# Side-chain substitutions in a minibinder against a gamma-glutamylcyclotransferase family protein

The starting design was a 78-residue minibinder that lay with its second helix and third strand against the target, a gamma-glutamylcyclotransferase family protein from Pentapetalae (the sequence may represent a single domain). All structures and effects described here were computed, and none was measured.

Target sequence: MVVDGGGADTVLIFTYGTLKQGFSNHSLMQDLIRRGDAAFVARCRTRDRHPLVCGPYRVPFLLDLAGSGERVWGEVYEVGREGLARMDELEGTGKGHYERRPIAVVADGEGERDDLAAEAYFAHPSYAMGLWRKSGEVGYEVYSSKEARGYVKRMDRPRNLTFLQQIDAFIAQSDS

Starting binder sequence: MERELRAIQRTVARLLEEHGLGPDSPDAPTVEIRYEDEQWSVTHEAPVTRAMVAALMAIHAALRGLVGPVERQLRPRR

The predicted pose of the binder on its target:
């Protein structure tokens, strides 16, 4: 089945976390750029407020709860079909880790600033509210090096729990 | 090589024109086309606007079909 509605086979992806320049997973983006399957477009921020919180191991999560949290800073990349498949695999969309869904963003800069129709990897709805409540309903404006301090790469995390189990344990910790 | 370059140039020019970014437009990008390490690259220097982003997406699709993978960059005009 072909779902390409405009003949275009690329999507604008808003990244707010470890795929950004200078963060641990950016090497995937760099490889895609070198291969011609992705291109940096602009630094952007979300048009609407969205919660950005940290979960276990300082992993960042954007929550699809428009109107809550802050306008979130990030980066927009144009990504082709192969790149989307690799990013979906990284983000575990087939395993219910994240969901890629629409988001409107505004490019950083002077002058005329149009909304761009992008997509972002949002926390899966099965646990998003749990993370929001755990955060005290306070979100970040940006996942900078400060917010990433203490981030543990996936390969370095304990293997006795799945990603979703780690989130459940995190939400249940202390005073839960 | 020269044939591919001309095909890339024509394709880029056509799609920019189709998006209102032809040479007579005040918003027309500066375009640089390079071939290094068996890889084409196309760089546009332009403001980040909806029209420019739409044009880049169309150009990506067309060039991939025409010459295979192409590295693309958009640099903000200052």
């Amino acid at each position: 089945m072909v779902v390409d509605g405009g003949g275009a086979d690329t999507v604008l992806i808003f990244t707010y976390g470890t795929l950004k320049q200078g963060f641990s997973n950016h090497s995937l983006m760099q490889d895609l750029i070198r291969r011609g399957d992705a291109a940096f477009v602009a630094r952007c921020r979300t048009r609407d407020r969205h919660p950005l919180v940290c979960g276990p191991y300082r992993v960042p999560f954007l929550l699809d709860l428009a109107g809550s949290g802050e306008r979130v800073w990030g980066e927009v990349y144009e990504v082709g079909r192969e790149g989307l498949a690799r990013m979906d695999e990284l983000e575990g969309t087939g395993k219910g880790h994240y969901e890629r869904r629409p988001i409107a963003v505004v490019a950083d800069g002077e002058g005329e600033r149009d909304d761009l129709a992008a997509e972002a990897y949002f926390a899966h709805p099965s646990y998003a509210m749990g993370l929001w409540r755990k955060s005290g309903e306070v979100g970040y404006e940006v996942y900078s090096s400060k917010e990433a301090r203490g981030y543990v790469k996936r390969m370095d995390r304990p293997r006795n729990l799945t990603f979703l189990q780690q989130i459940d344990a995190f939400i249940a910790q202390s005073d839960s | 090589m020269e044939r591919e370059l001309r095909a890339i140039q024509r394709t880029v020019a056509r799609l920019l024109e189709e998006h209102g970014l032809g040479p007579d437009s005040p918003d027309a990008p500066t375009v640089e086309i390079r071939y290094e390490d068996e890889q084409w690259s196309v760089t546009h220097e332009a403001p980040v606007t909806r029209a420019m982003v739409a044009a880049l997406m169309a150009i990506h699709a067309a060039l991939r079909g025409l010459v295979g993978p192409v590295e693309r960059q958009l640099r903000p005009r200052r």

Along the binder's second helix, Arg50 hydrogen-bonded to the target's Asp114 and Asp115, Val53 rested on Leu12 and Leu116, Met57 lay against Leu12 and Glu78, and Arg64 formed a salt bridge with Asp37. The binder's Val48, in the preceding loop, touched the target's Ala42 and Ala107. On the third strand, the binder's Glu71 met the target's Ile33, while Arg72 lay over Ala39 and paired with Glu78.

Every substitution was made in the binder, on the best design available at the time, termed the incumbent.

## 1. Pro69Glu and Val70Asn

Pro69 and Val70, neighbors in a binder loop, only grazed the target's Arg35 and Gly36, respectively. In a word, predicted binding with Pro69Glu and Val70Asn was worse. The variant could not be placed confidently on the target. Because the original contacts were so light, a change in loop shape was a plausible cause, though this trial could not separate the two substitutions.

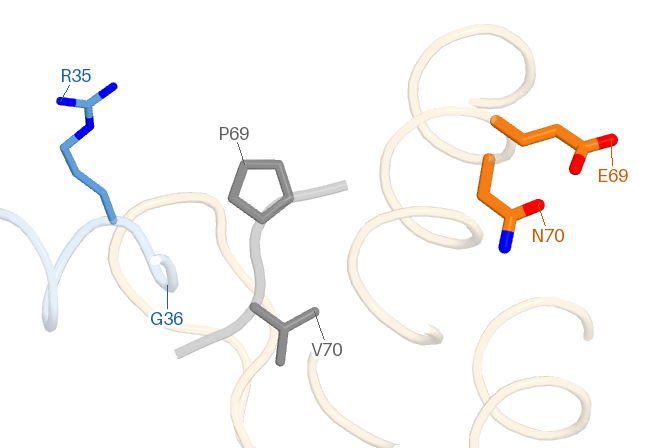
Pro69Glu and Val70Asn overlaid on the incumbent's pose near target Arg35 and Gly36, with old side chains in gray, new ones in orange and target residues in blue. Throughout, dashed lines are the polar contacts of just the one model drawn; the text counts only contacts that most of the models share.

## 2. Pro69Glu

Pro69, at the edge of the target's Arg35, was replaced on its own. Relative to the incumbent, predicted binding deteriorated. Again no reliable pose emerged, so Val70Asn was not needed to produce a loss. A glutamate might in principle pair with Arg35, but proline restricts the backbone, and that restraint may have mattered more.

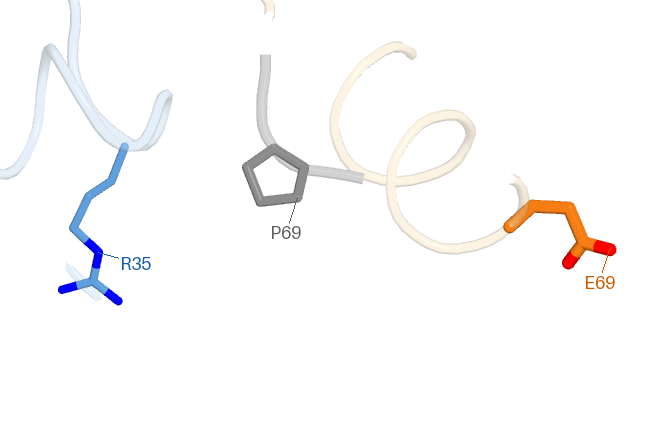
Pro69Glu overlaid on the incumbent's pose, beside target Arg35.

## 3. Arg50Glu and Glu71Lys

These substitutions reversed two charges. Arg50 had engaged the target's Asp114 and Asp115, and Glu71 had leaned on its Ile33. Against the incumbent, the pair likely lost on predicted binding. The variant's position on the target was uncertain. Glu50 would face two aspartates and Lys71 would lie near the target's Arg34 and Arg35, so repulsion at either site could have contributed.

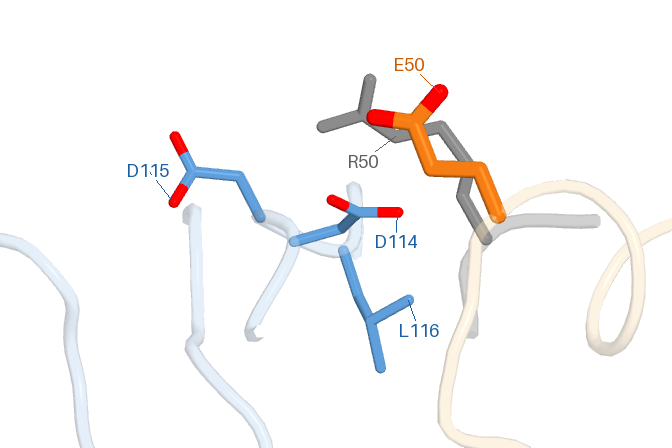
Arg50Glu overlaid on the incumbent's pose, with target Asp114, Asp115 and Leu116.

## 4. Gln39Asn and Val48Leu

Gln39, on the binder's second strand, brushed the target's Arg34 and Arg35, while Val48 sat against Ala42 and Ala107. The variant carrying Gln39Asn and Val48Leu was expected to be less able to bind the target. It gave no dependable binding mode. Leucine might have crowded the two alanines, or the shorter amide might have been responsible.

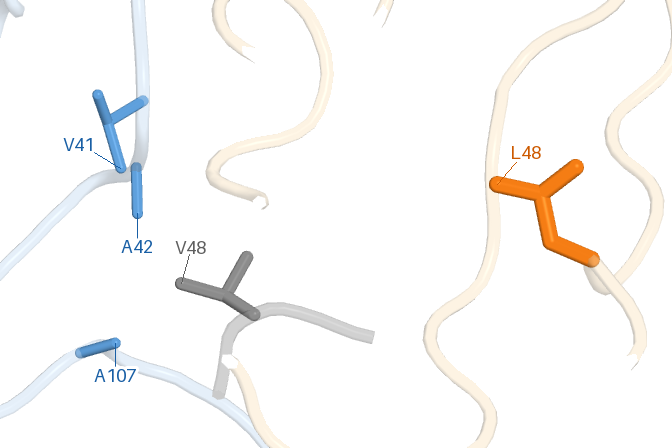
Val48Leu overlaid on the incumbent's pose, with target Val41, Ala42 and Ala107.

## 5. Arg50Lys and Leu74Asp

Arg50 bound the target's Asp114–Asp115 loop, and Leu74, on the binder's third strand, lightly touched the target's Phe40 and Val41. Arg50Lys with Leu74Asp yielded a binder predicted to grip the target less firmly than the incumbent. No confident complex was obtained. Lysine preserved the positive charge, whereas aspartate brought a charge to a nonpolar surface and generally suits strands poorly. Leu74Asp was thus the more suspect, although it was not tested alone.

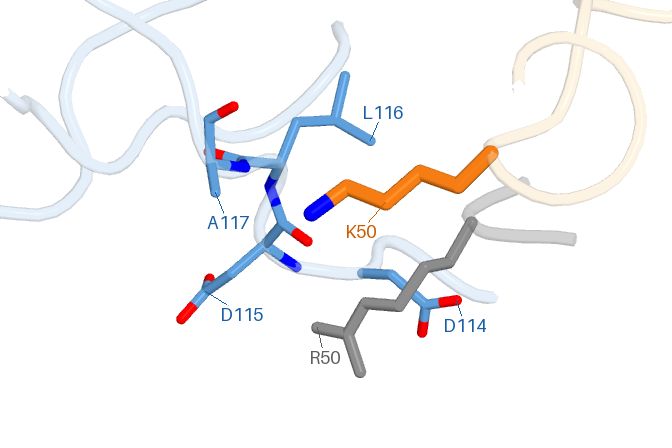
Arg50Lys overlaid on the incumbent's pose, with target Asp114, Asp115, Leu116 and Ala117.

## 6. Gln39Asn

The binder's Gln39, in marginal contact with the target's Arg34 and Arg35, was shortened by one methylene group. Swapped into the incumbent, Gln39Asn impaired predicted binding. The pose was again unresolved. This substitution was enough to account for the loss in trial 4, leaving the effect of Val48Leu unknown. The faint original contacts explained little, but asparagine's shorter reach or weaker preference for strands may have played a part.

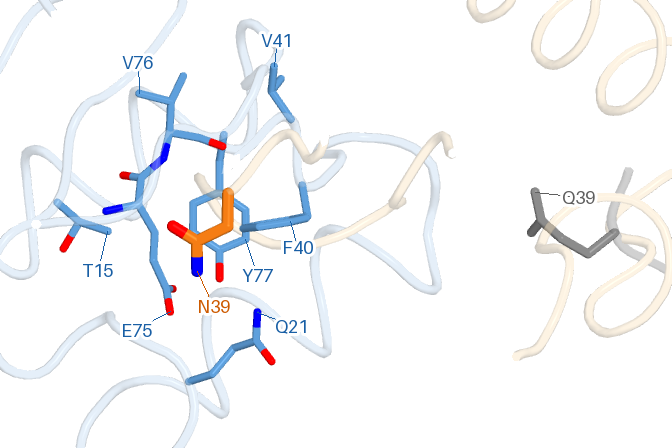
Gln39Asn overlaid on the incumbent's pose, with target residues including Phe40, Val41, Glu75 and Tyr77.

## 7. Leu56Met and Met57Phe

Both positions lay on the binder's second helix, where Leu56 skimmed the target's Glu78 and Met57 rested on Leu12 and Glu78. Summed up in a word, the predicted effect of Leu56Met with Met57Phe was neutral. Met56 and Phe57 reproduced the contacts of the residues they replaced, so these nonpolar exchanges apparently added nothing. The starting design remained the incumbent.

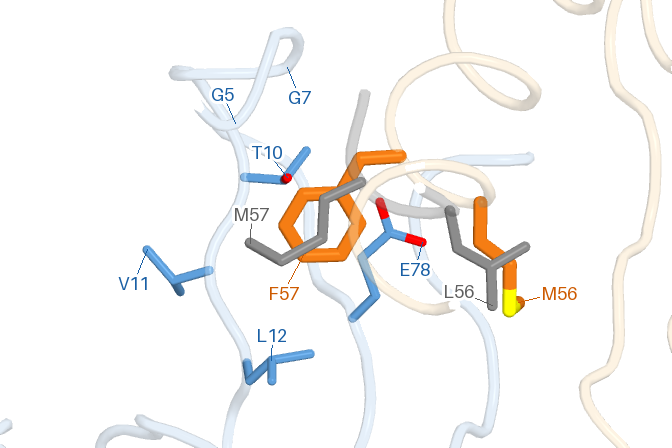
Leu56Met and Met57Phe, with target residues including Thr10, Val11, Leu12 and Glu78.

## 8. Met57Arg and Arg72Val

Met57 lay against the target's Leu12 and Glu78, and Arg72 covered Ala39 and formed a salt bridge with the same Glu78. Relative to the incumbent, predicted binding improved greatly, and both substitutions were carried forward.

Arg57 kept the contacts with Leu12 and Glu78 and added hydrogen bonds to the side chain and backbone of the target's Thr10. Val72 gave up the salt bridge and only just reached the target's Ala39 and Phe40. Elsewhere, binder Gln39 gained contact with target Arg34, binder Val53 with target Val41, and binder His60 with target Gly36.

Arginine plausibly suited position 57 because its aliphatic stem could pack as methionine did while its tip donated hydrogen bonds. The smaller, strand-favoring valine may have let the two proteins settle closer. Neither substitution was isolated, so the gain belonged to the pair.

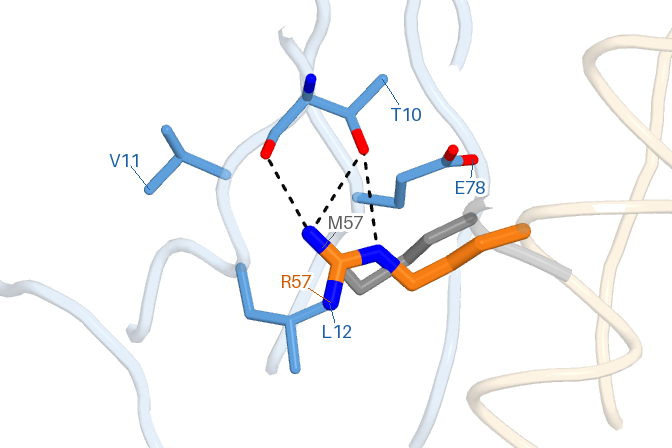
Met57Arg, with target Thr10, Val11, Leu12 and Glu78.

## 9. Arg50Lys

In the new incumbent, Arg50 hydrogen-bonded to the backbone of the target's Asp115. Arg50Lys likely tied with the incumbent on predicted binding and was not retained. Lys50 instead lay against the target's Asp114 and made a backbone hydrogen bond to it. Either long, basic residue appeared acceptable beside this acidic loop. That supported Leu74Asp as the cause of the loss in trial 5, although the background had since changed.

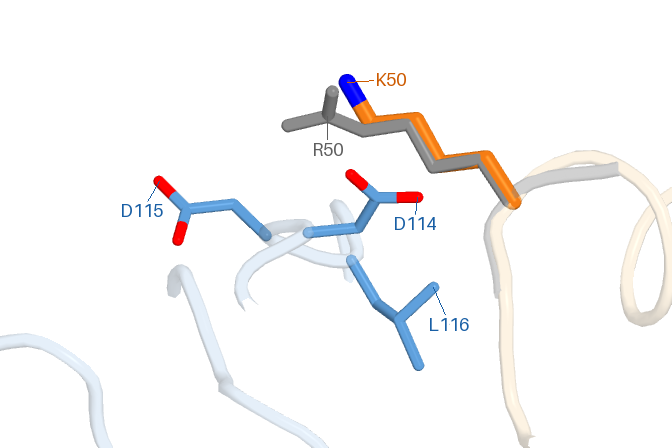
Arg50Lys, with target Asp114, Asp115 and Leu116.

## 10. Leu74Phe

Leu74 now formed a backbone-to-backbone hydrogen bond with the target's Phe40 and nestled against Val41. The Leu74Phe variant was expected to be less able to bind the target. Phe74 still touched Val41, but the backbone bond disappeared. Although the binder's Pro76 gained contact with Phe40, the contacts that Gln39, Val53 and His60 had acquired in trial 8 were lost. The bulkier ring may have pushed the binder's strand away from the target's.

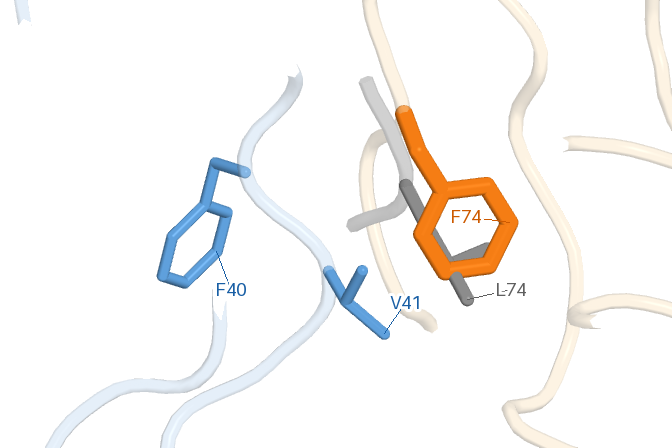
Leu74Phe, with target Phe40 and Val41.

## 11. Pro69Glu

Pro69 sat more fully against the target's Arg35 in this incumbent than in the starting design. Here Pro69Glu yielded a binder predicted to grip the target far less firmly. As in trial 2, the variant could not be positioned with confidence. The improved interface evidently did not make up for removing the proline, consistent with a role in shaping the loop.

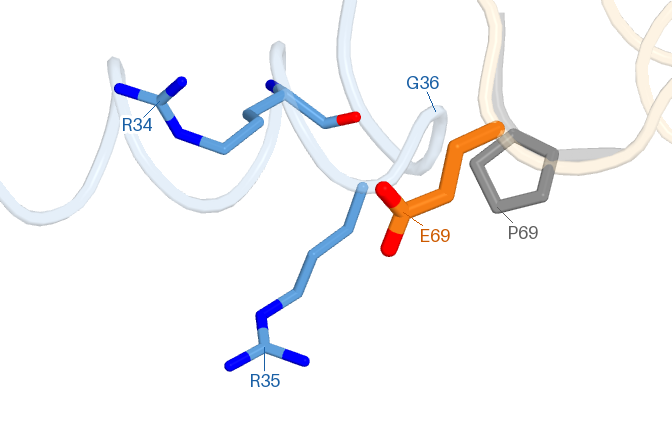
Pro69Glu, with target Arg34, Arg35 and Gly36.

## 12. Glu71Thr and Leu74Arg

Glu71 lay against the target's Ile33 and Arg34 and formed a salt bridge with the latter, while Leu74 held Phe40 and Val41. Introduced into the incumbent, Glu71Thr and Leu74Arg severely impaired predicted binding. No trustworthy pose was found. Threonine could not supply the salt bridge, and arginine placed a large, charged group at a nonpolar contact. Either or both may have been responsible.

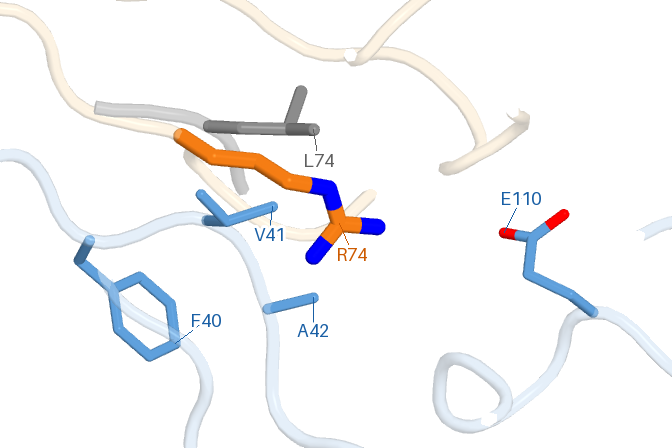
Leu74Arg, with target Phe40, Val41, Ala42 and Glu110.

## 13. Glu71Asp

This substitution kept the charge of Glu71, the partner of the target's Ile33 and Arg34, but shortened its side chain. In brief, predicted binding with Glu71Asp was much worse. Asp71 still touched Ile33 but lost both the packing and the salt bridge with Arg34. A backbone hydrogen bond gained between binder Arg50 and target Asp114 did not compensate. The position seemed to need glutamate's reach as well as its charge.

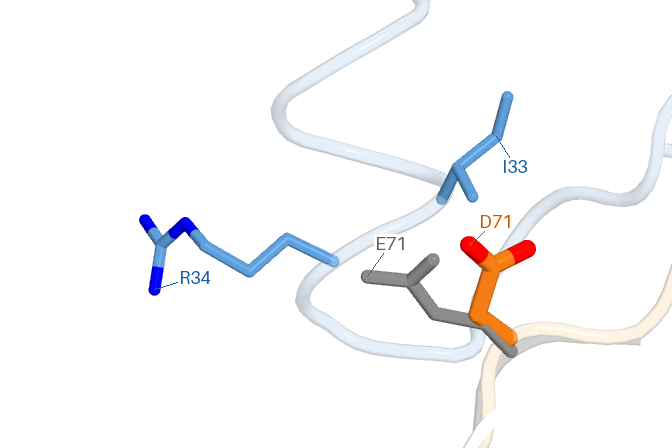
Glu71Asp, with target Ile33 and Arg34.

## 14. Pro69Leu

Pro69, resting on the target's Arg35, was exchanged for another nonpolar residue. Relative to the incumbent, predicted binding deteriorated sharply. Leu69 maintained contact with Arg35, but binder Gln39 lost target Arg34, and binder His60 lost target Gly36 and Ala38. Since both a charged and a nonpolar replacement had fared poorly, proline's hold on the backbone was the likeliest common explanation.

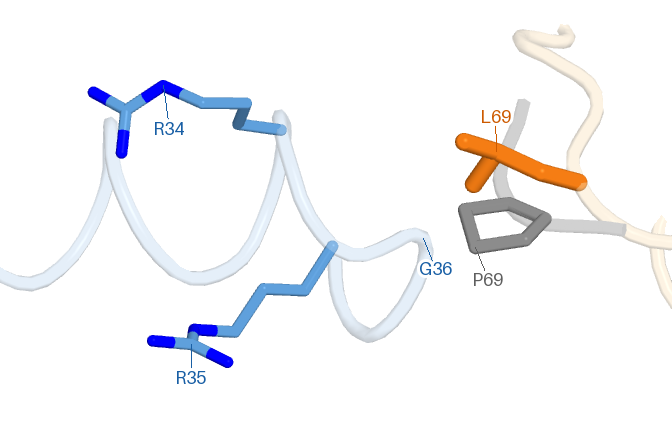
Pro69Leu, with target Arg34, Arg35 and Gly36.

## 15. Leu56Phe

Leu56 made only glancing contact with the target's Phe40 and Val41. Against the incumbent, Leu56Phe likely won on predicted binding, and it was carried forward. Phe56 packed against the target's Ala39 and Val41, probably filling space that leucine had left open. Methionine had added no contact in trial 7, albeit in another background. The gain came even though binder Gln39 and His60 lost the same contacts as in trial 14, suggesting that those losses alone were not decisive.

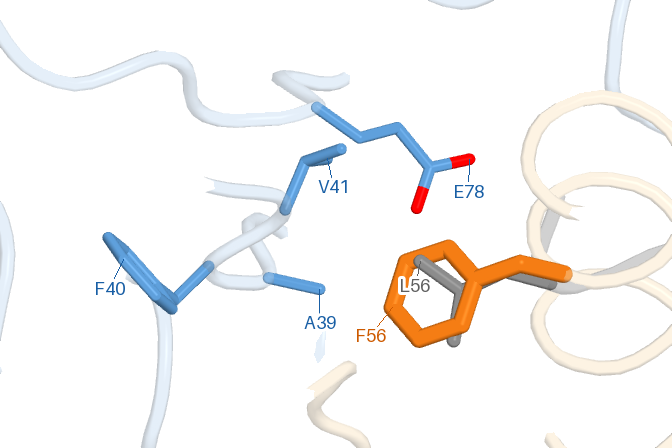
Leu56Phe, with target Ala39, Phe40, Val41 and Glu78.

## 16. His44Phe

His44, on the binder's second strand, had no persistent contact with the target. The His44Phe variant was expected to be better able to bind the target, and it became the incumbent. Phe44 made no persistent contact either, so the interface did not explain the gain. Better packing within the binder was one untested possibility.

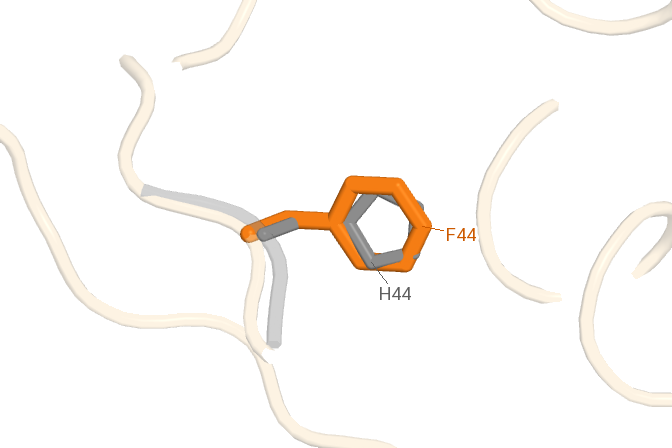
His44Phe, with no target residue close enough to be drawn.

## The final design

The best design carried Met57Arg, Arg72Val, Leu56Phe and His44Phe. It had a confidently modelled interface and was predicted to bind far better than the starting design.

Final binder sequence: MERELRAIQRTVARLLEEHGLGPDSPDAPTVEIRYEDEQWSVTFEAPVTRAMVAAFRAIHAALRGLVGPVEVQLRPRR

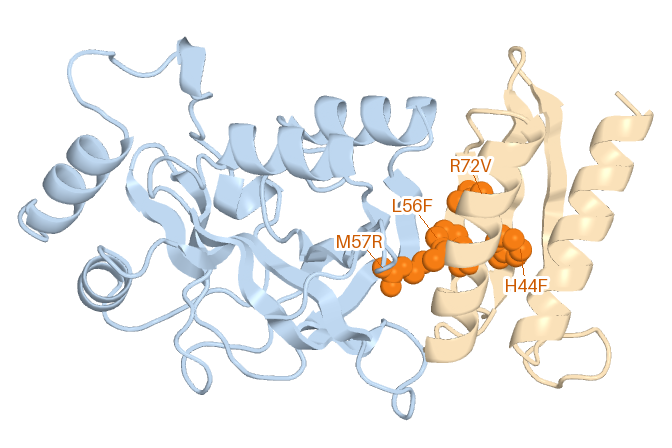
The whole final complex, with the target in pale blue, the binder in pale orange and the side chains that differ from the start as orange spheres.

## What the target wants from a binder

The predictions favored nonpolar packing on the target's strands, bordered by polar side chains long enough to reach their partners. The packing came from binder Phe56 on target Ala39 and Val41, Val53 on Leu12 and Leu116, and Val48 on Ala42 and Ala107. Binder position 74 was best served by leucine, which touched the target's Val41 while preserving the backbone bond to Phe40.

Among the polar positions, arginine at binder position 57, introduced with valine at 72, reached the target's Thr10 while covering Leu12 and Glu78. Position 50 accepted arginine or lysine beside the target's Asp114 and Asp115. Near the target's Ile33–Arg35 helix, the predictions favored glutamate at 71, proline at 69 and glutamine at 39, the last finally hydrogen-bonding to the backbone of Arg34. Binder His60 hydrogen-bonded to target Gly36 and Glu78, and Arg64 paired with Asp37, but neither was varied. Away from the interface, phenylalanine was preferred to histidine at 44.

The predictions argued against replacing the binder's Pro69, shortening Glu71 or Gln39, and placing an aromatic ring at 74. Charged residues at 74 and charge reversals at 50 and 71 also appeared unfavorable, although those were tested only in pairs.